# A nanobody against a penicillin-binding C-terminal domain protein

The target was a penicillin-binding C-terminal domain-containing protein from a Candidatus Rokubacteria bacterium, and the sequence used may be just one domain of it. The site lay mainly along its β-strands, where aromatic and aliphatic side chains sat beside charged ones. Every structure and every statement about binding here came from computational prediction, not measurement.

Target sequence: MGTVSPLDRDRARARLAPERQPRPSRLTVTIEQAETLIRLRVNGARTPTRLYLYVDGDLADMWVDVEASYDASNGRLAPGRHAVTARAVDALGRWAGASTIVER

Starting nanobody: QVQLVESGGGLVQPGGSLRLSCAASGFTFSDYIMYWVRQAPGKGPEWLSHMTGKRGITKYTDSVKGRFTISRDNAKNTLYLQMNSLKPDDTAVYYCVADDYSGTGKEYWGQGTQVTVSS

This is the structural model for those sequences.
């Protein structure tokens, strides 16, 4: 295990002016589902990064972070299939996104 | 045209409180995600808190969680930030930001209000 977790390092980097942060790589967004939990991750970003989650075309939530979790249980999503889209914009104004179908 | 005007900043001692306001016009206030962002000298912008328009979902960055409270009054088209237990590290220019999130990614920024926390 390194001295800090990847998330802790990314949060520490967010306090620096964008031009003082490490060189960014290709911006990507991933969506993973574990039961009712929808997990989002943004890679290659210059922080701060805004992360948006859309379900069936409507904004469901947003975060200022490179990782997020959305619990689709507890009445948030009806049972069945849902179109899920994640979009992110980093401090350099670059956009990336991903889409998938999730089962509730 | 879109207009955001922050007020309520000033000089305050450590441990003190301030309430910032942001008067909004030129757009349907309840449809926008509203943010408070601050920038201290020599640092990048820190996105402190946001509030979604219709559902009123609020989130805070760790550095202000428990001390700052975001709220909005849709009837008055006004966003608020209640800042308690202020620390010298809270010294910054505070900006109100409006985000339509569904369009071109266009953001609207106010001119900012200075908050200085010093003995």

Residues are numbered sequentially along each chain, not by an antibody scheme. In the starting model, the nanobody's CDR1 (Ile33, Tyr35) and framework Trp47 lay across a target surface that included Arg50, Tyr52, Leu59 and Met62. CDR2 (His50, Lys59) met the target strand from Asp61 to Trp63, while CDR3 (Asp99, Tyr101, Glu107) reached target Arg50, Tyr52, Tyr54 and Leu59. Each candidate was built on, and compared with, the best design up to that point, called the working design.

## The surface around target Arg50 and Tyr52

The first candidate combined R55M in CDR2 with G103Y and E107L in CDR3, and predicted binding was stronger. Binder Glu107 had formed a salt bridge with target Arg50. Leucine packed against that arginine instead, as a nonpolar side chain can along arginine's long stem. Neither Met55 nor Tyr103 held a steady contact, while binder Tyr101 traded its backbone hydrogen bond to target Tyr54 for packing. No single mutation could be credited, and all three entered the working design.

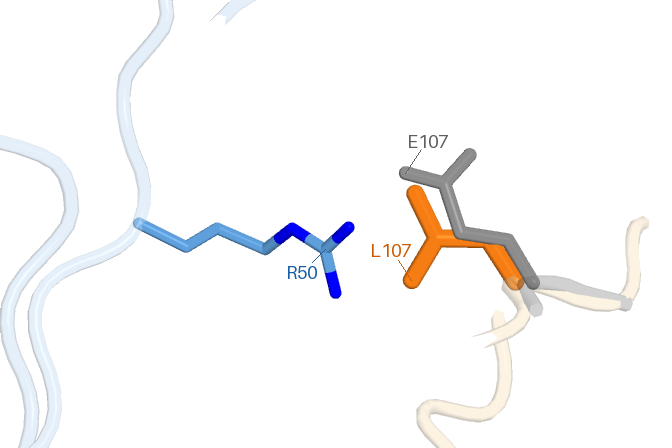
E107L beside target Arg50, with the old binder laid onto the new pose; in the close-ups, old side chains are gray, new ones orange and target residues blue. Here and below, any dashes link polar atoms that lie close in one sampled model; the text goes by what most predictions agree on, which may be fewer bonds.

With D99E, G105P and L107E, all in CDR3, predicted affinity decreased sharply. The complex could no longer be modelled with confidence. Binder Asp99 had paired with target Arg50 and hydrogen-bonded to Tyr52, and a longer glutamate may have fitted that arrangement poorly. Proline could also have constrained the loop where glycine had left it flexible. The set was dropped.

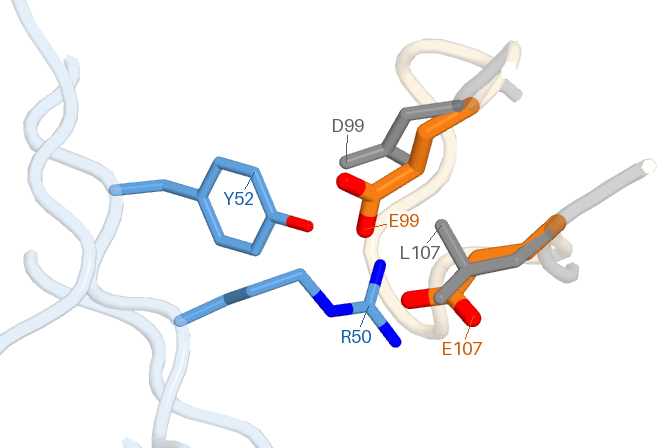
L107E and D99E near target Arg50 and Tyr52, with the variant laid onto the earlier design's pose.

Y35V, in CDR1, weakened predicted binding. The tyrosine had only grazed target Arg50, Tyr52, Met62 and Val64, and valine made no lasting contact. Binder Trp47 and Thr52 picked up some packing, but the large ring probably filled space that valine could not. Tyr35 stayed.

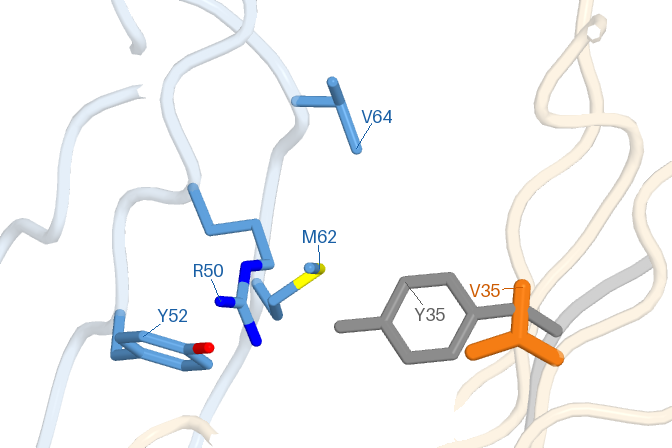
Y35V with target Arg50, Tyr52, Met62 and Val64.

Nearby, I33V left predicted affinity about the same. Isoleucine had packed against target Tyr52, Leu59 and Met62, whereas valine, one carbon smaller, reached only Met62. New packing between binder Tyr35 and target Val64 may have compensated. The working design kept isoleucine.

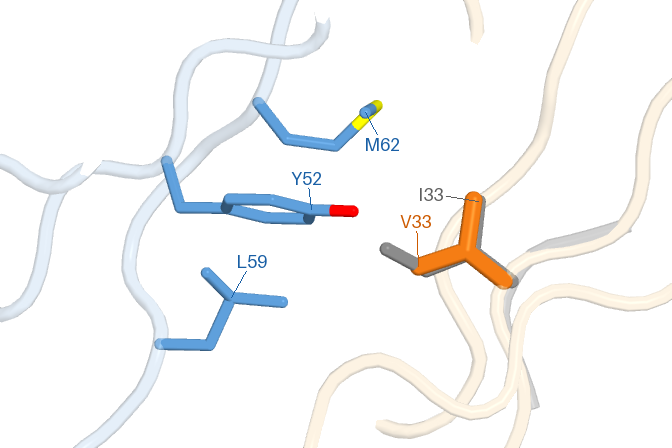
I33V with target Tyr52, Leu59 and Met62.

The predicted effect of L107D was neutral. Aspartate replaced leucine's packing on target Arg50 with a salt bridge, and the pose shifted, bringing binder Tyr35 and Trp47 against the same arginine. This CDR3 position apparently could engage Arg50 through either charge or nonpolar contact. Leucine was retained.

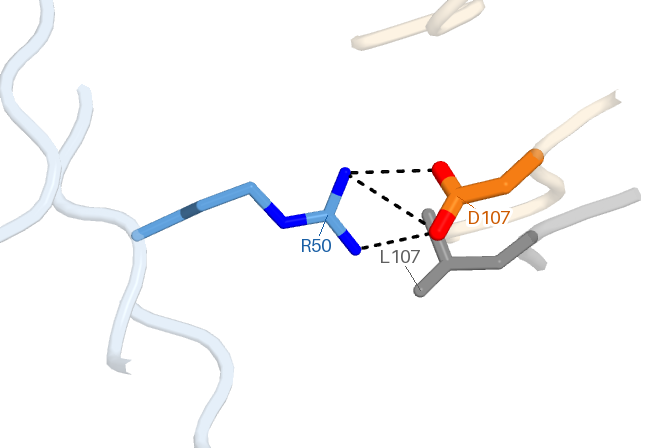
L107D beside target Arg50.

## The CDR loops and the target's strands

F29V, in CDR1, increased predicted affinity. Neither phenylalanine nor valine made steady contact with the target, but the nanobody settled differently. Its Tyr35 and Trp47 gained packing on target Arg50, and its His50 on Trp63, while contacts with target Arg15, Asp61 and Tyr54 were lost. The smaller side chain may have altered how CDR1 sat, though the contacts alone did not explain the gain. Val29 joined the working design.

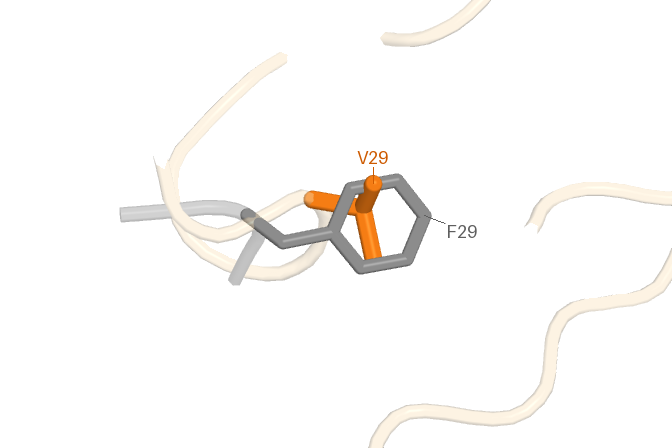
F29V, with the old binder laid onto the new pose and no target residue close enough to draw.

The next candidate carried I33Y, H50F and Y101P, one in each CDR, and its predicted effect was strongly negative. No reliable pose emerged. Binder His50 had hydrogen-bonded to the backbone of target Met62, which phenylalanine's side chain cannot do. Proline removed the ring that binder Tyr101 had laid against target Tyr52 and Leu59, and tyrosine may have crowded position 33. None was kept.

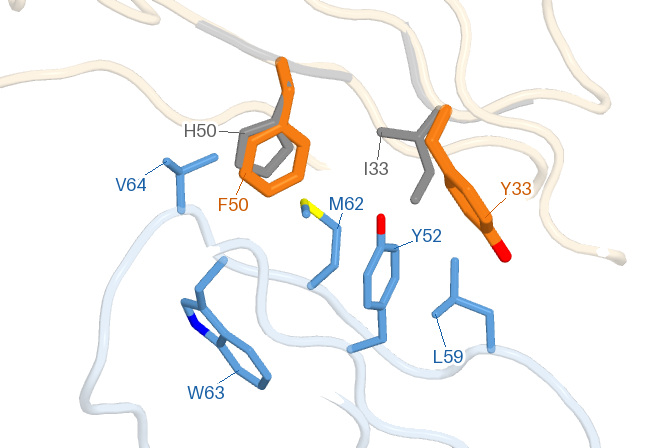
I33Y and H50F near target Tyr52, Leu59, Met62, Trp63 and Val64, with the variant laid onto the earlier design's pose.

K106L made no real difference to predicted binding. This CDR3 position had no stable contact with the target as either lysine or leucine, which probably explained its indifference to charge. The mutation was not adopted here.

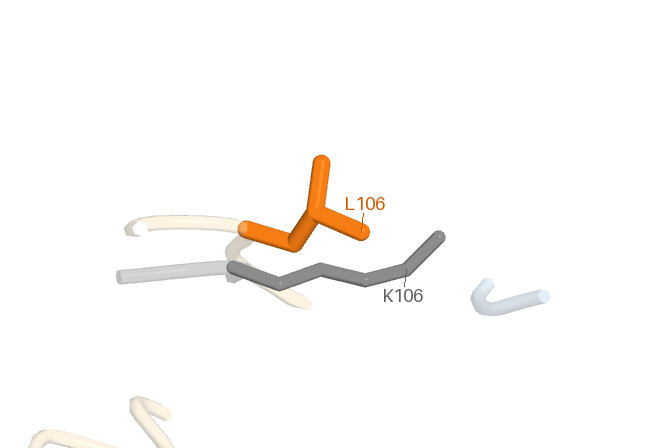
K106L, with no target residue close enough to draw.

When I57V, Y101F and G105P were combined, predicted binding was much weaker. The nanobody's placement became uncertain. Ile57 in CDR2 had only brushed the target, as had Gly105, whereas Tyr101 had packed on target Tyr52 and Leu59 and made a backbone hydrogen bond to Tyr54. Losing its hydroxyl or stiffening CDR3 with proline could each have contributed, and the candidate was set aside.

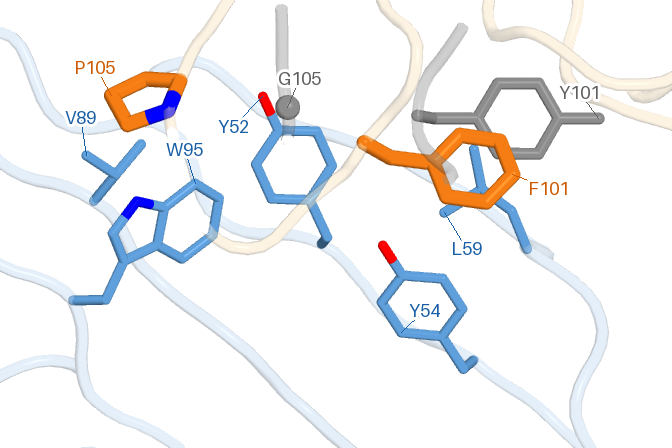
Y101F and G105P with target Tyr52, Tyr54, Leu59, Val89 and Trp95.

Predicted affinity held level with T104N. Threonine at this CDR3 position had made no persistent contact, while asparagine hydrogen-bonded to target Arg87 and packed on Trp95. Binder His50 lost its packing on target Trp63, perhaps offsetting those additions. The working design did not change.

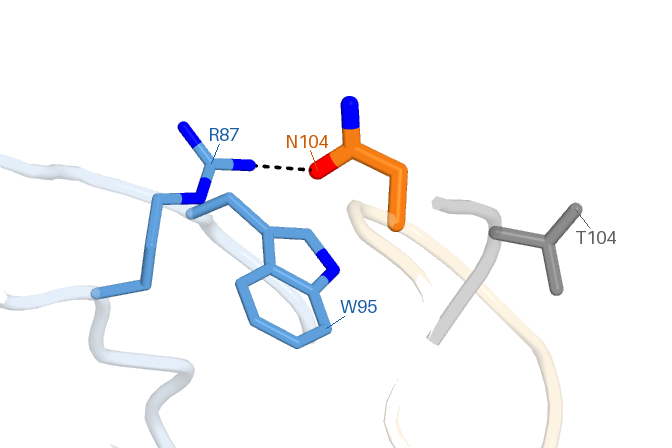
T104N with target Arg87 and Trp95.

I33M, T52L and D99L together brought a steep decrease in predicted affinity. The model gave no dependable pose. Leucine at binder position 99 could supply neither aspartate's salt bridge to target Arg50 nor its hydrogen bond to Tyr52, making it a plausible cause. The other two mutations also reshaped the surface facing target Met62, so the causes could not be separated. All three were discarded.

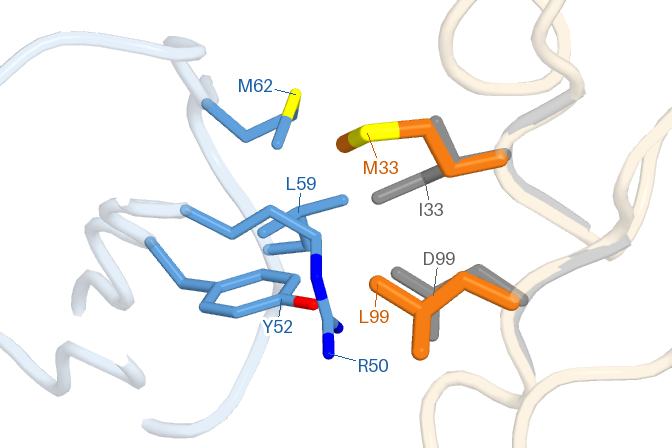
I33M and D99L near target Arg50, Tyr52, Leu59 and Met62, with the variant laid onto the earlier design's pose.

For I33E, M55I and Y101I, the predicted effect was strongly negative. Again there was no trustworthy complex to inspect. Glutamate put a charge where isoleucine had met target Tyr52, Leu59 and Met62, a largely nonpolar patch likely to accept it poorly. Binder position 101 also lost its ring, and Met55, which by then packed on target Ala60, became shorter and branched. These were not carried forward.

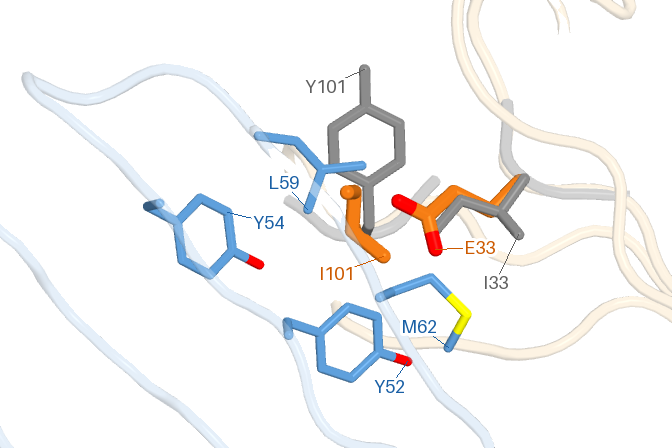
Y101I and I33E near target Tyr52, Tyr54, Leu59 and Met62, with the variant laid onto the earlier design's pose.

## CDR3, CDR2 and their target neighbours

T104N and K106L returned alongside Y108K, and predicted binding was stronger. Binder Tyr108 had lacked a steady partner, but in a shifted pose lysine packed on Leu7 and formed a salt bridge with Asp10, both in the target's N-terminal loop. Asn104 hydrogen-bonded to target Arg87, Leu106 lightly touched the N-terminal loop, and the backbone of binder Gly105 gained a hydrogen bond to target Arg50. Since T104N and K106L had each been neutral alone, Lys108 was the likeliest contributor, although it may have needed them. All three became part of the working design.

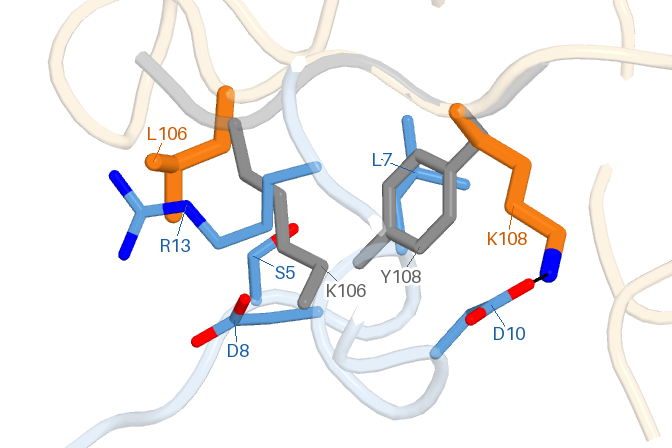
Y108K and K106L with target Ser5, Leu7, Asp8, Asp10 and Arg13, with the old binder laid onto the new pose.

Y101F, now on its own, decreased predicted affinity greatly. Phenylalanine preserved the packing on target Tyr52 and Leu59 and the backbone hydrogen bond to Tyr54. The one loss lay elsewhere, in the hydrogen bond from binder His50 to the backbone of target Met62. The tyrosine hydroxyl seemed to matter, but the local contacts did not show why. Tyr101 remained.

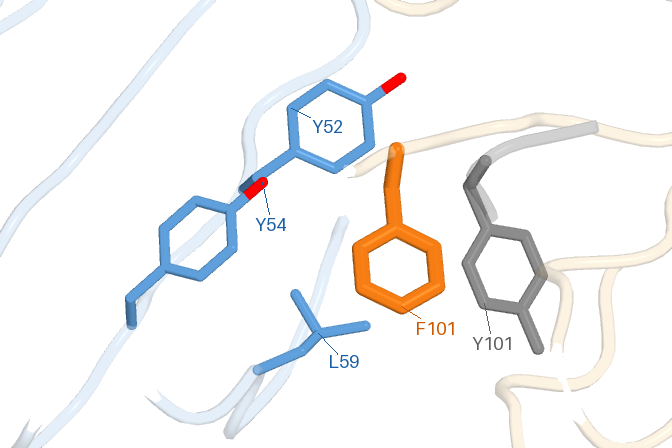
Y101F with target Tyr52, Tyr54 and Leu59.

Another candidate brought together Y35L, D99S and Y101M, and predicted binding was far weaker. Its pose was too uncertain to interpret. It removed the binder rings that had packed on target Arg50, Met62, Tyr52 and Leu59, along with the charge that paired with Arg50. Any of these losses could have mattered, and the working design stood.

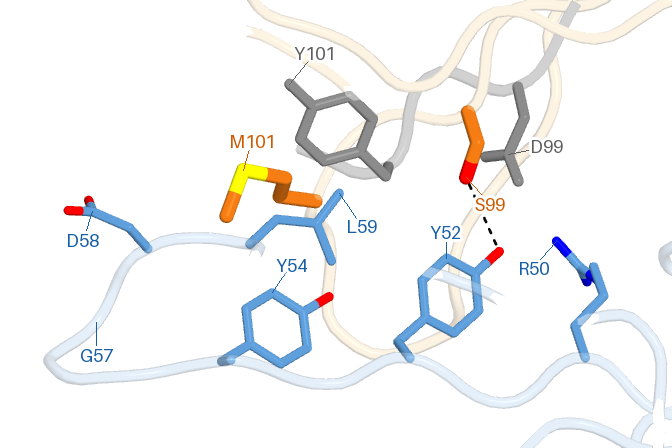
Y101M and D99S with target Arg50, Tyr52, Tyr54, Gly57, Asp58 and Leu59.

K59N, in CDR2, had a large negative predicted effect. Lysine had formed a salt bridge with target Asp61, hydrogen-bonded to the backbone of Met62 and packed on Trp63. With asparagine, no convincing pose was found, probably because a short, neutral side chain could not do all three jobs. Lys59 was kept.

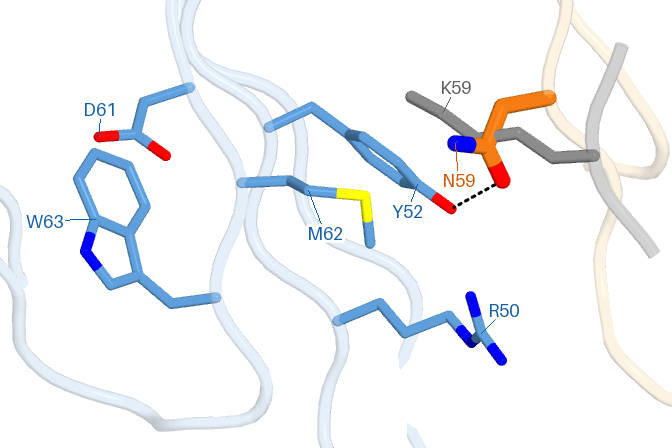
K59N with target Arg50, Tyr52, Asp61, Met62 and Trp63.

## The whole interface

The best design overall carried F29V, R55M, G103Y, T104N, K106L, E107L and Y108K. Its predicted binding was far stronger than that of the starting nanobody, and its interface was modelled with confidence.

Final nanobody: QVQLVESGGGLVQPGGSLRLSCAASGFTVSDYIMYWVRQAPGKGPEWLSHMTGKMGITKYTDSVKGRFTISRDNAKNTLYLQMNSLKPDDTAVYYCVADDYSYNGLLKWGQGTQVTVSS

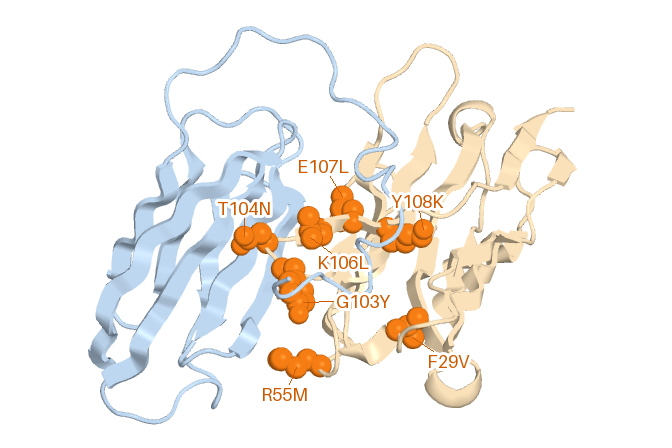
The final complex, with the target in pale blue, the binder in pale orange and the side chains that differ from the start as orange spheres.

The predictions favored a binder that held the target's strands with both polar and nonpolar contacts. The clearest preferences, each from a single mutation, were a long, positive Lys59 facing target Asp61, tyrosine over phenylalanine at 101 against target Tyr52 and Leu59, and a large Tyr35 by target Arg50 and Met62. Binder Asp99 on target Arg50 and Tyr52, and His50 on the Met62 backbone, also looked worth preserving, though they were changed only in combinations. Position 33 accepted isoleucine or valine, and 107 accepted leucine or aspartate.

Around that core, the models favored valine at 29 and a CDR3 that also reached the target's N-terminal loop, with Lys108 meeting Leu7 and Asp10. They argued against shrinking binder residues 35 or 59 and against replacing Tyr101. With less certainty, they also discouraged proline at 105 and a charge or added bulk at 33.